# Nanobody design against an AraC-type arabinose-binding/dimerisation domain-containing protein

The starting design is a nanobody (VHH) that sits across the strands and adjoining loops of its target, an AraC-type arabinose-binding/dimerisation domain-containing protein.

Target sequence, which may be one domain of the protein: MRWDELRGSREDRPTLMIKKLIRFLGCVVQIHKFAAADREGCFHTHPAWALRVVLWGGYVEETGCGRWRVWFPGRIGIVRPSYEHRIAGLMNGKSSWSLWVRGPKVAPIKLRGY

Starting design: DVQLVESGGGLVQPGGSLRLSCAYSGSVKNILLMDWYRQAPGKERELVAGILFKDDDGADSTNYADSVKGRFTISRDSAKNTVYLQMNSLKPEDTAVYYCNALAFPGLRPYAYWGQGTQVTVSS

Predicted starting complex, target first:
């Protein structure tokens, strides 16, 4: 599979790999592969509202205020642009796969601790 | 299933220290994270500290409620299947039943397991 974007808080490998599937009216349906946890203290926000659906694997996110939330296959959620988080861990050390439906971009991505 | 047994509670004077232990057993490979909660009489159960298990090249991640930062330390000894809560500089406000909690991920969804609790009383 070819990846359209590679992102991350790590220098040695990407933490997030993105494949864009469908583009329609500023919205983009994407596959997200979380391949590694973010470094401690490295948080980001989002450029758009998005819907996330975990397809396989699972991960723990840390919110900007230090709370942990567990995402697992079948869990669905909405992400607002101001939502600050990082991937704190992957289930069993394995990649986690999500469907991501990103809306039109309305904000810059803010990074903290990078 | 995961079984949790807390120990180490007791009566201590303000400024004192206690170390709580939570021994976990059963399907321990499935444990994703463990937390300490506390509940004072007439109050809701509140998160005190948490530890996210990491088996790779990283140290375990920890988090703390603001009310205990700098005073309490959560840690684990994986060889003994035990999570600890070191409580220093104890205050009367820390009086509560302390509960160990584990979140396990044995299949495609998480399950929460609770211990029976251990009483901590901080009084003159």
């Amino acid at each position: 599979m070819r990846w359209d974007e590679l992102r991350g808080s790590r220098e040695d490998r990407p933490t997030l790999m993105i494949k864009k599937l469908i583009r329609f009216l500023g919205c983009v349906v994407q596959i997200h592969k979380f391949a590694a946890a973010d470094r401690e203290g490295c948080f980001h926000t989002h450029p758009a509202w998005a819907l996330r659906v975990v397809l396989w694997g699972g991960y723990v996110e840390e919110t900007g205020c230090g709370r942990w939330r567990v995402w697992f296959p079948g869990r669905i959620g909405i992400v607002r642009p101001s939502y600050e988080h990082r991937i704190a861990g992957l289930m069993n050390g394995k990649s986690s796969w999500s469907l991501w439906v990103r809306g039109p971009k309305v904000a810059p991505i803010k990074l903290r601790g990078y | 299933d995961v079984q949790l047994v807390e120990s180490g509670g007791g009566l201590v004077q303000p400024g004192g220290s206690l170390r709580l232990s939570c021994a976990y057993s059963g399907s321990v490979k499935n444990i994703l994270l463990m937390d300490w909660y506390r509940q004072a009489p007439g109050k809701e159960r509140e998160l005190v500290a948490g530890i996210l298990f990491k088996d790779d090249d990283g140290a375990d991640s920890t988090n703390y409620a603001d009310s205990v930062k700098g005073r309490f330390t959560i840690s684990r000894d994986s060889a003994k299947n035990t999570v600890y809560l070191q409580m220093n500089s104890l205050k009367p406000e820390d009086t509560a039943v302390y509960y160990c909690n584990a979140l396990a991920f044995p299949g495609l969804r998480p399950y929460a397991y609770w211990g029976q609790g251990t009483q901590v009383t901080v009084s003159s």

All structures and binding changes here come from a prediction model and its assessment of the interface, not from experiments. Numbering is sequential along each chain and follows no antibody scheme.

The starting interface is largely hydrophobic. In CDR1, L32 rests on target V60, V70 and M91, while L52 in CDR2 covers target V60, W68 and A88. CDR3 gathers F105, R109 and P110 around target F72, with F105 also reaching target M91.

Binder K54 forms a salt bridge with target E40 and a hydrogen bond to the backbone of target A88, though it lies near the like charge of target R86. In the framework, S61 hydrogen-bonds to target E40, and N63 bonds to the backbone of target G66 while leaning on target W68.

## Design 1

Two CDR2 edits, I to T at position 51 and K to Y at position 54, are expected to reduce affinity greatly. Binder I51 only grazes target W68, but K54 supplies the salt bridge to target E40, which a neutral tyrosine cannot make. The variant cannot be placed reliably on the target, and the two effects cannot be separated.

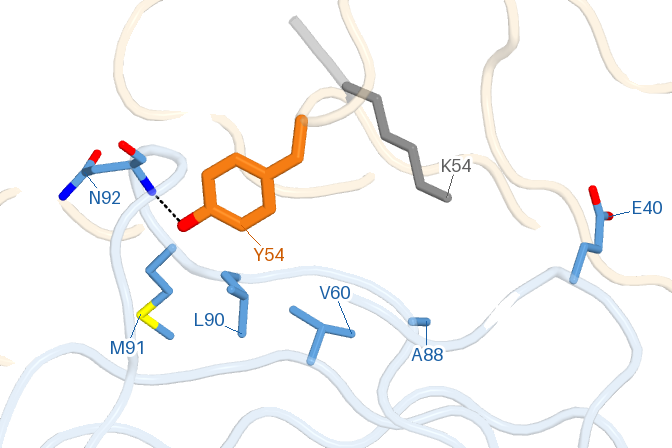
K to Y at position 54 is shown near target E40, V60, A88 and M91, with the old side chain gray, the new one orange and target residues blue. Throughout, dashed lines are the polar contacts of just the one model drawn; the text goes by what most predictions agree on, which may be fewer bonds.

## Design 2

L to P at position 108, in CDR3, leaves predicted affinity about the same. Leucine and proline both just brush target F72 and P73, which suggests that this side chain contributes little.

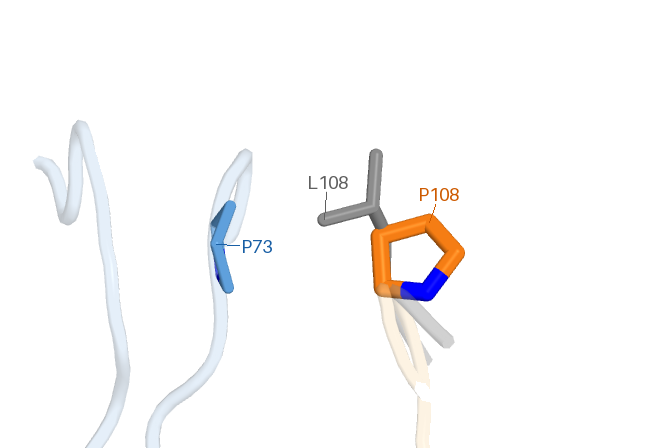
L to P at position 108, beside target P73.

## Design 3

With L to S at position 108, the design scores about level with the running best. Serine settles against target P73, which leucine only skims, while binder K54 loses its hydrogen bond to the backbone of target A88. These changes may cancel, or both may be minor.

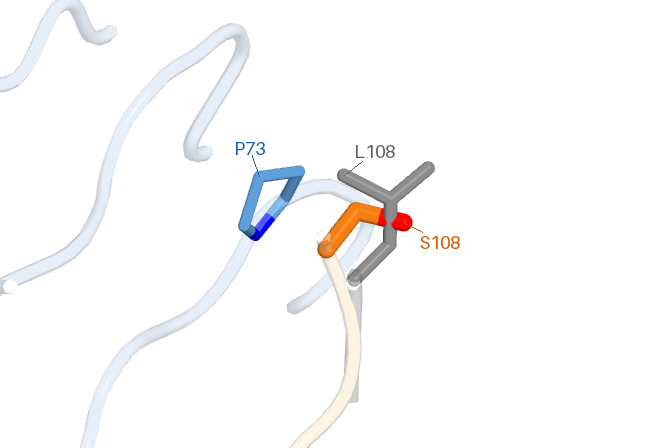
L to S at position 108, beside target P73.

## Design 4

D to N at position 35 in CDR1, together with F to L at position 105 in CDR3, is computed to be highly unfavorable. Before the edits, D35 lightly touches target W68 and F105 lies against target F72 and M91. Leucine may cover that patch less well than a ring, but no dependable pose emerges, and losing the aspartate could matter too.

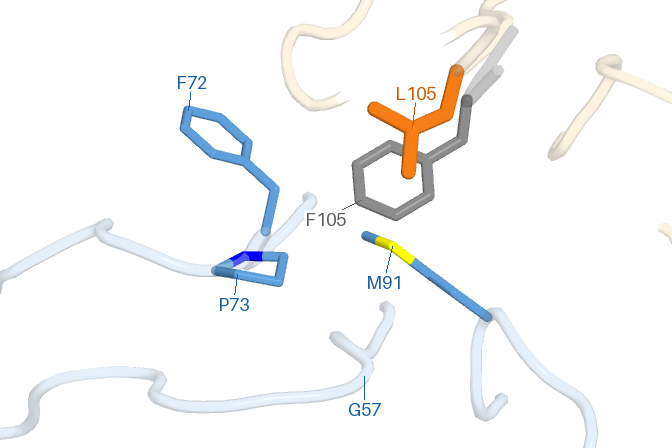
F to L at position 105, with target G57, F72, P73 and M91.

## Design 5

The edits are L to F at position 32, L to T at position 52 and P to L at position 110, and the modelled interaction gets much weaker. Each alters a hydrophobic contact in a different CDR, in a patch running from target W68 through V60 and V70 to F72. Phenylalanine may crowd its site and threonine may underfill its own, but the pose is too uncertain to tell.

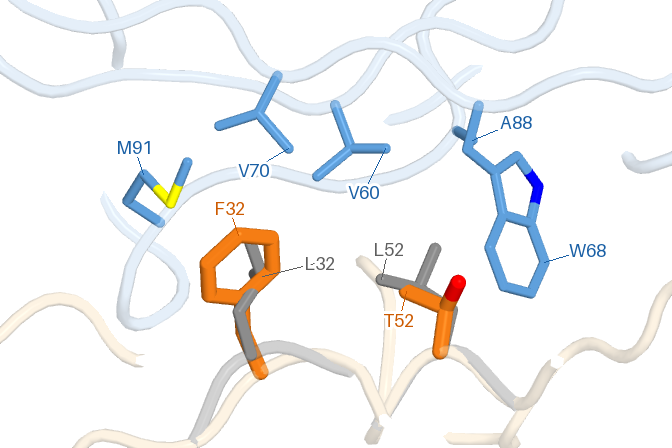
L to F at position 32 and L to T at position 52, laid onto the earlier design's pose, with target V60, W68, V70, A88 and M91.

## Design 6

Combining I to L at position 51, L to S at position 52 and R to Q at position 109 is far inferior by the score. The original residues meet target W68 lightly (I51), V60, W68 and A88 closely (L52), and F72 (R109), and their replacements cannot be positioned with confidence. As in design 5, a small polar residue replaces L52, hinting that its hydrophobic bulk matters, though neither design isolates it.

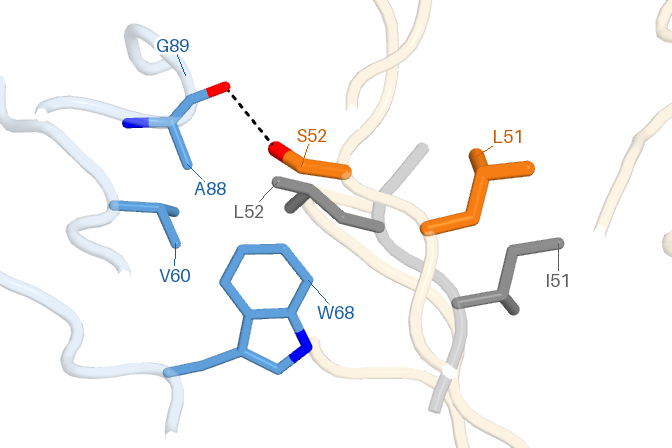
L to S at position 52 and I to L at position 51, with target V60, W68, A88 and G89.

## Design 7

On its own, I to G at position 51 is expected to reduce affinity. Contact with target W68 stays marginal at this position. Elsewhere, binder N63 gains a hydrogen bond to that tryptophan and binder L32 comes away from target V70. Isoleucine may help hold CDR2 in shape, which flexible glycine would do poorly. The starting design remains the running best.

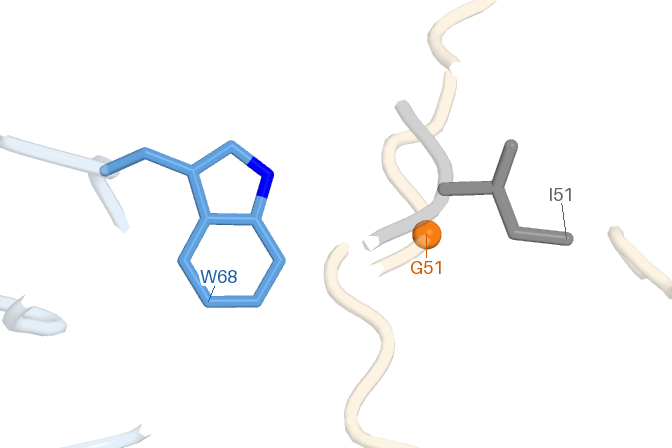
I to G at position 51, near target W68.

## Design 8

D to N at position 56, in CDR2, is computed to be favorable, and this design becomes the running best. Aspartate makes no lasting contact, whereas asparagine just reaches target G93. A neutral amide can donate a hydrogen bond and may suit this loop's backbone better than a carboxylate does.

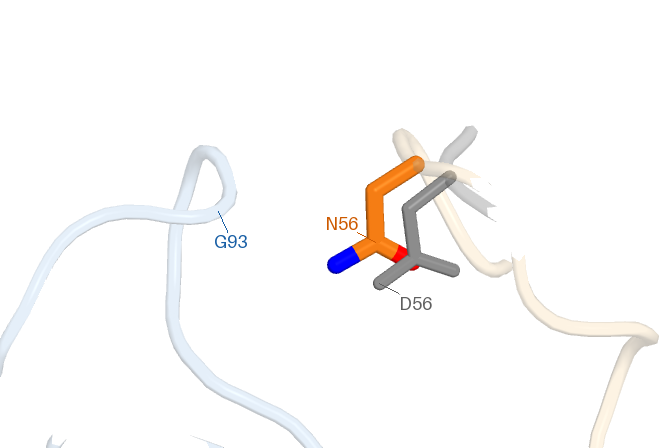
D to N at position 56, near target G93.

## Design 9

With L to F at position 33, D to R at position 55 and F to Y at position 105, the modelled interaction gets stronger. All three edits are carried forward.

In CDR1, L33 meets only target W68, while the larger F33 spans target V60, W68 and V70. In CDR2, position 55 goes from no regular contact to skimming target L90 and M91. Y105 keeps a ring against target F72 and M91. Binder S61 also comes to rest on target W68, and binder K54 loses its backbone bond to target A88. Wider hydrophobic coverage is a plausible cause, but no single edit can be credited.

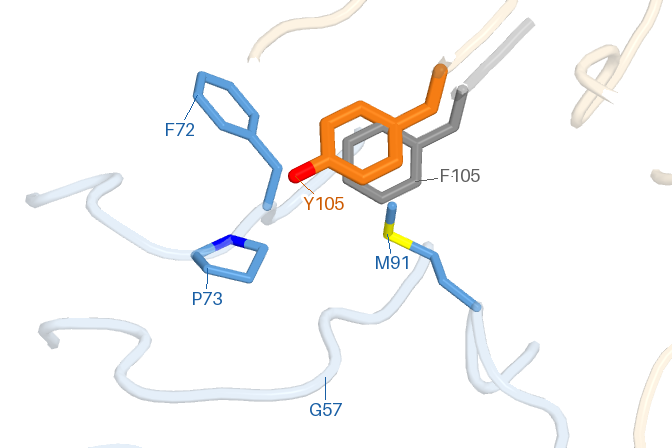
F to Y at position 105, with target G57, F72, P73 and M91.

## Design 10

A design with F to K at position 33, R to Q at position 55 and R to L at position 109 scores far below the running best. Both arginines touch the target only lightly, whereas F33 covers target V60, W68 and V70. Burying a charged lysine there is probably costly, although there is no trustworthy pose to confirm it.

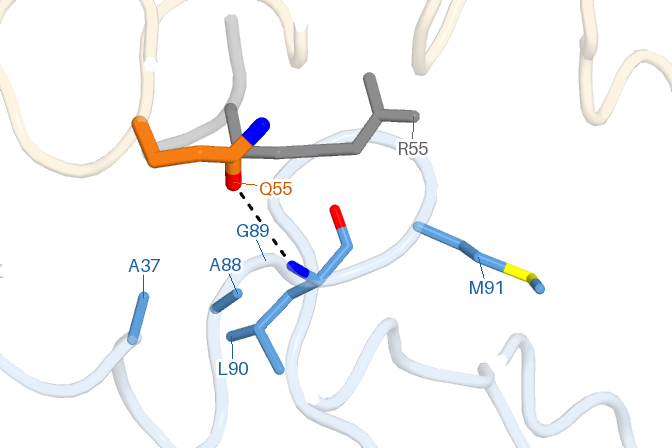
R to Q at position 55, with target A88, G89, L90 and M91.

## Design 11

F to Y at position 33, I to Y at position 51 and P to I at position 110 are together computed to be unfavorable. Y33 keeps target W68 but loses V60 and V70, perhaps because its hydroxyl suits the valines poorly. Y51 still only grazes target W68, and binder L47 parts from target R67. In CDR3, I110 adds target V70 to its contact with F72, and Y105 gains target P73, but these gains apparently do not compensate.

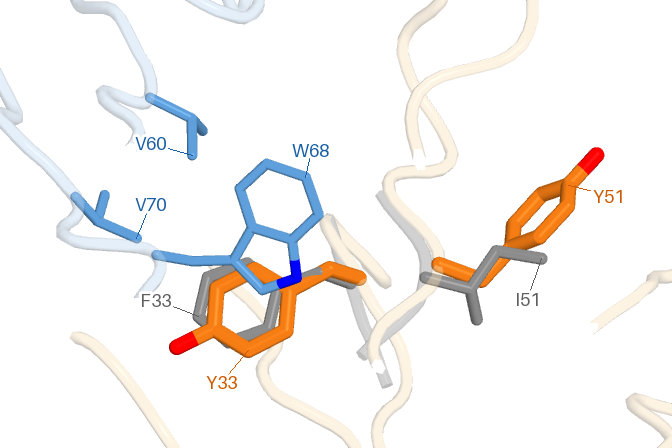
F to Y at position 33 and I to Y at position 51, with target V60, W68 and V70.

## Design 12

V to T at position 28 in CDR1 and K to D at position 54 in CDR2 are expected to enhance affinity, and both join the running best. Neither position holds a steady contact before or after, so the lysine's original salt bridge is already gone. The one gain is that binder R55 settles against target G93. Reversing the neighboring charge may reposition the loop, but direct contacts do not explain the result.

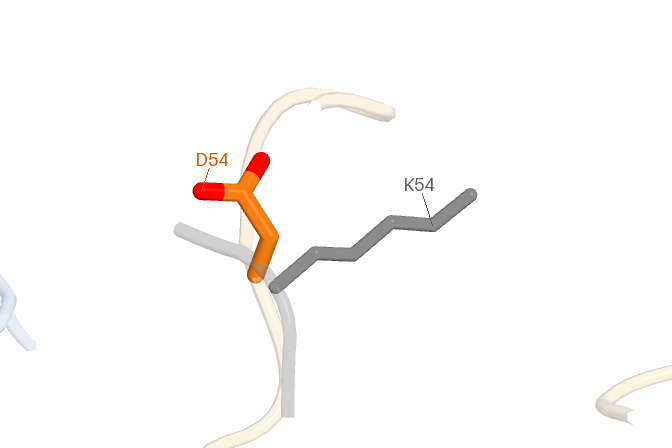
K to D at position 54, with no target residue close enough to draw.

## Design 13

The pair N to R at position 56 and L to I at position 108 is inferior by the score. In the running best, N56 now hydrogen-bonds to the backbone of target G93. Arginine keeps that bond but brings its charge close to target R13, and binder R55 slips off target G93. Position 108 skims target F72 either way, so repulsion is the likelier explanation.

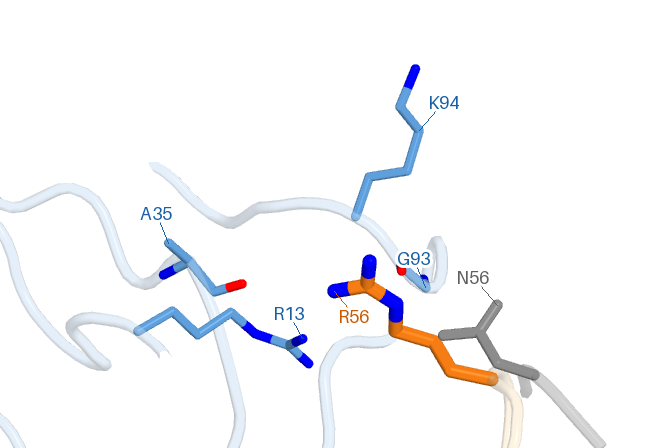
N to R at position 56, with target R13, A35, G93 and K94.

## Design 14

After D to L at position 35, G to I at position 50 and R to E at position 55, the modelled interaction gets much weaker. In the running best, D35 hydrogen-bonds to target W68, G50 in CDR2 brushes the same residue, and R55 lies on target M91 and G93. Leucine cannot make that bond, isoleucine adds bulk and glutamate reverses a charge. Without a reliable pose, any of these could be responsible.

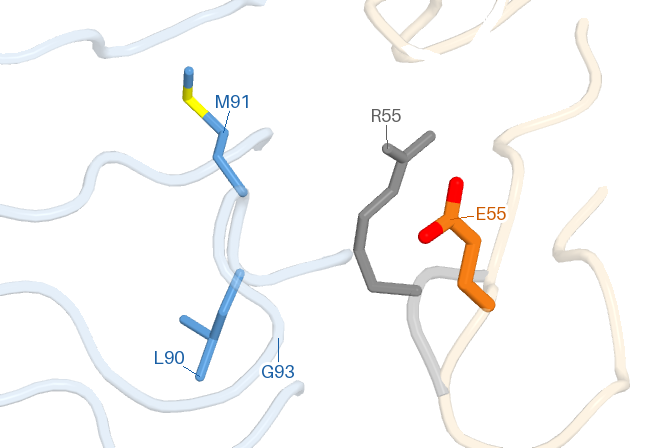
R to E at position 55, laid onto the earlier design's pose, with target L90, M91 and G93.

## Design 15

N to G at position 30, M to I at position 34 and L to G at position 108 are computed to be roughly neutral and are not kept. The two CDR1 positions have no persistent target contact in either form, and position 108 stays at the fringe of target F72. Binder N63 loses a hydrogen bond to target E62 at no evident net cost.

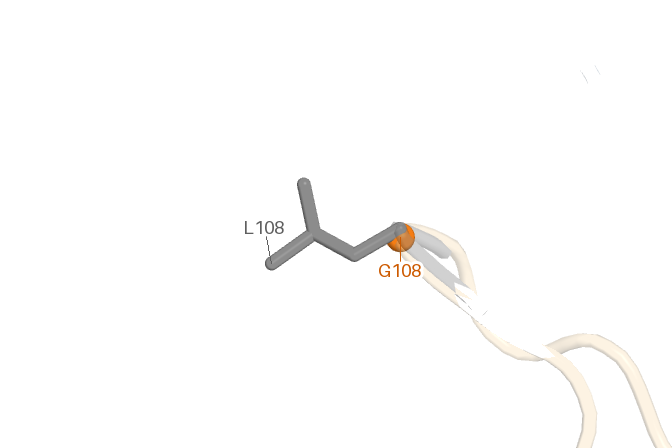
L to G at position 108, with no target residue near enough to show.

## Design 16

F to M at position 33 with D to W at position 35 is expected to reduce affinity sharply. The edits remove both the ring covering target V60, W68 and V70 and the carboxylate bonded to target W68. A bulky tryptophan may not fit here, though the new contacts cannot be predicted with confidence.

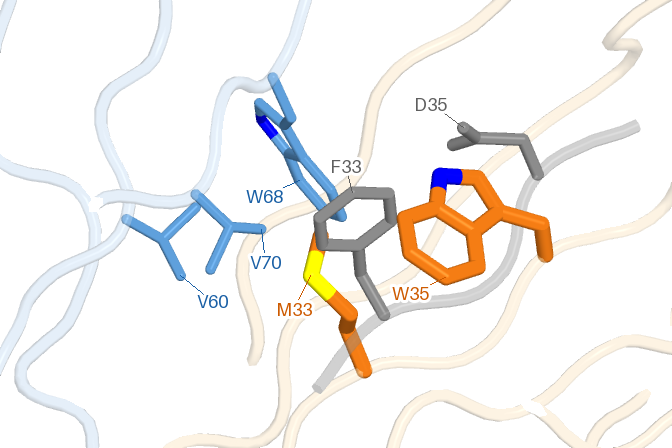
F to M at position 33 and D to W at position 35, with target V60, W68 and V70.

## Design 17

With L to M at position 32, D to P at position 35 and L to S at position 108, the design scores far below the running best. It has no well-defined pose. Serine at position 108 is tolerated in design 3, so suspicion falls on replacing L32, which lies on target V70 and M91, or D35. Proline cannot reproduce the aspartate's bond to target W68 and may distort the binder's backbone.

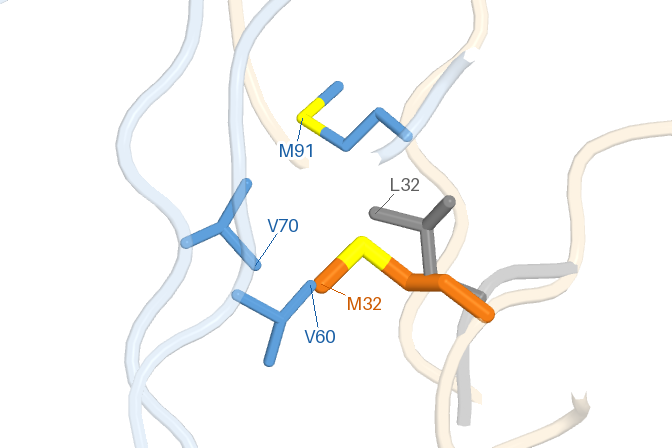
L to M at position 32, laid onto the earlier design's pose, with target V60, V70 and M91.

## Design 18

L to G at position 108 alone leaves the modelled interaction essentially unchanged, and the running best stays. Both residues make only glancing contact with target F72, so the side chain appears dispensable.

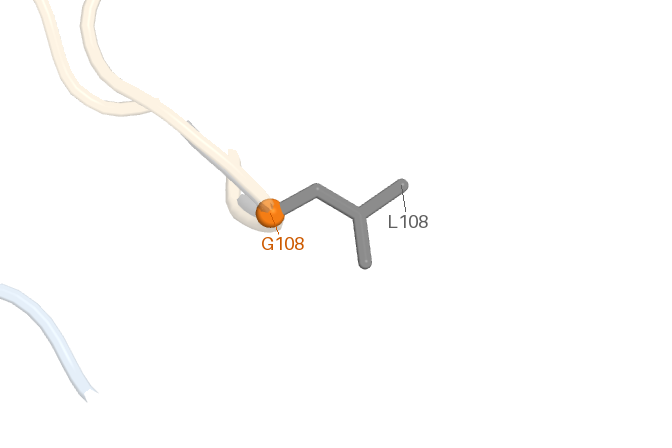
L to G at position 108, with no target residue within drawing range.

## The best design and what the target favors

Design 12 is the best overall and scores far above the start. It carries T28, F33, D54, R55, N56 and Y105.

Final sequence: DVQLVESGGGLVQPGGSLRLSCAYSGSTKNILFMDWYRQAPGKERELVAGILFDRNDGADSTNYADSVKGRFTISRDSAKNTVYLQMNSLKPEDTAVYYCNALAYPGLRPYAYWGQGTQVTVSS

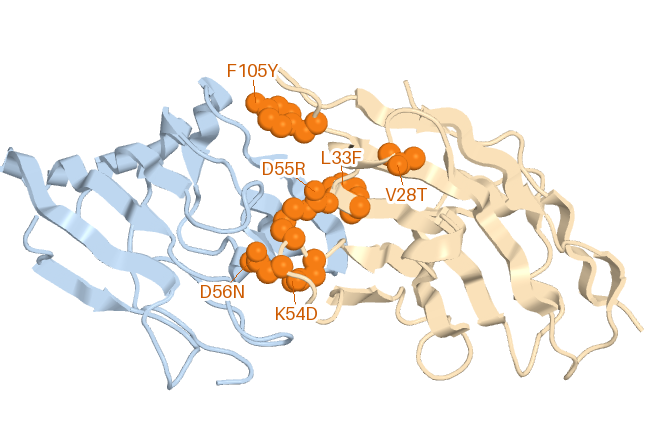
The whole final complex, with the target pale blue, the binder pale orange and side chains that differ from the start as orange spheres.

The final interface is predicted with confidence, and the predictions favor hydrophobic coverage of target V60, W68 and V70. Binder F33 spans all three, flanked by leucines at positions 32, 52 and 103. Binder Y105 places an aromatic ring against target F72, P73 and M91, and P110 also meets target F72. The framework contributes too: L47 rests on target R67, S61 hydrogen-bonds to target R86, and N63 bonds to target E62 and the G66 backbone.

Among polar residues, the predictions favor aspartate at binder position 35, bonded to target W68. Every design replacing it scores far lower, although each includes other edits. Beside target M91 and G93, they favor a CDR2 carrying D54, R55 and a neutral N56, of which only N56 is tested alone.

The predictions argue against glycine at binder position 51. Less directly, through combined edits, they also disfavor polar or charged groups at position 33, small polar residues at position 52, loss of the ring at position 105, and a positive charge at position 56 near target R13. Binder position 108 tolerates proline, serine and glycine, with no predicted gain from any of them.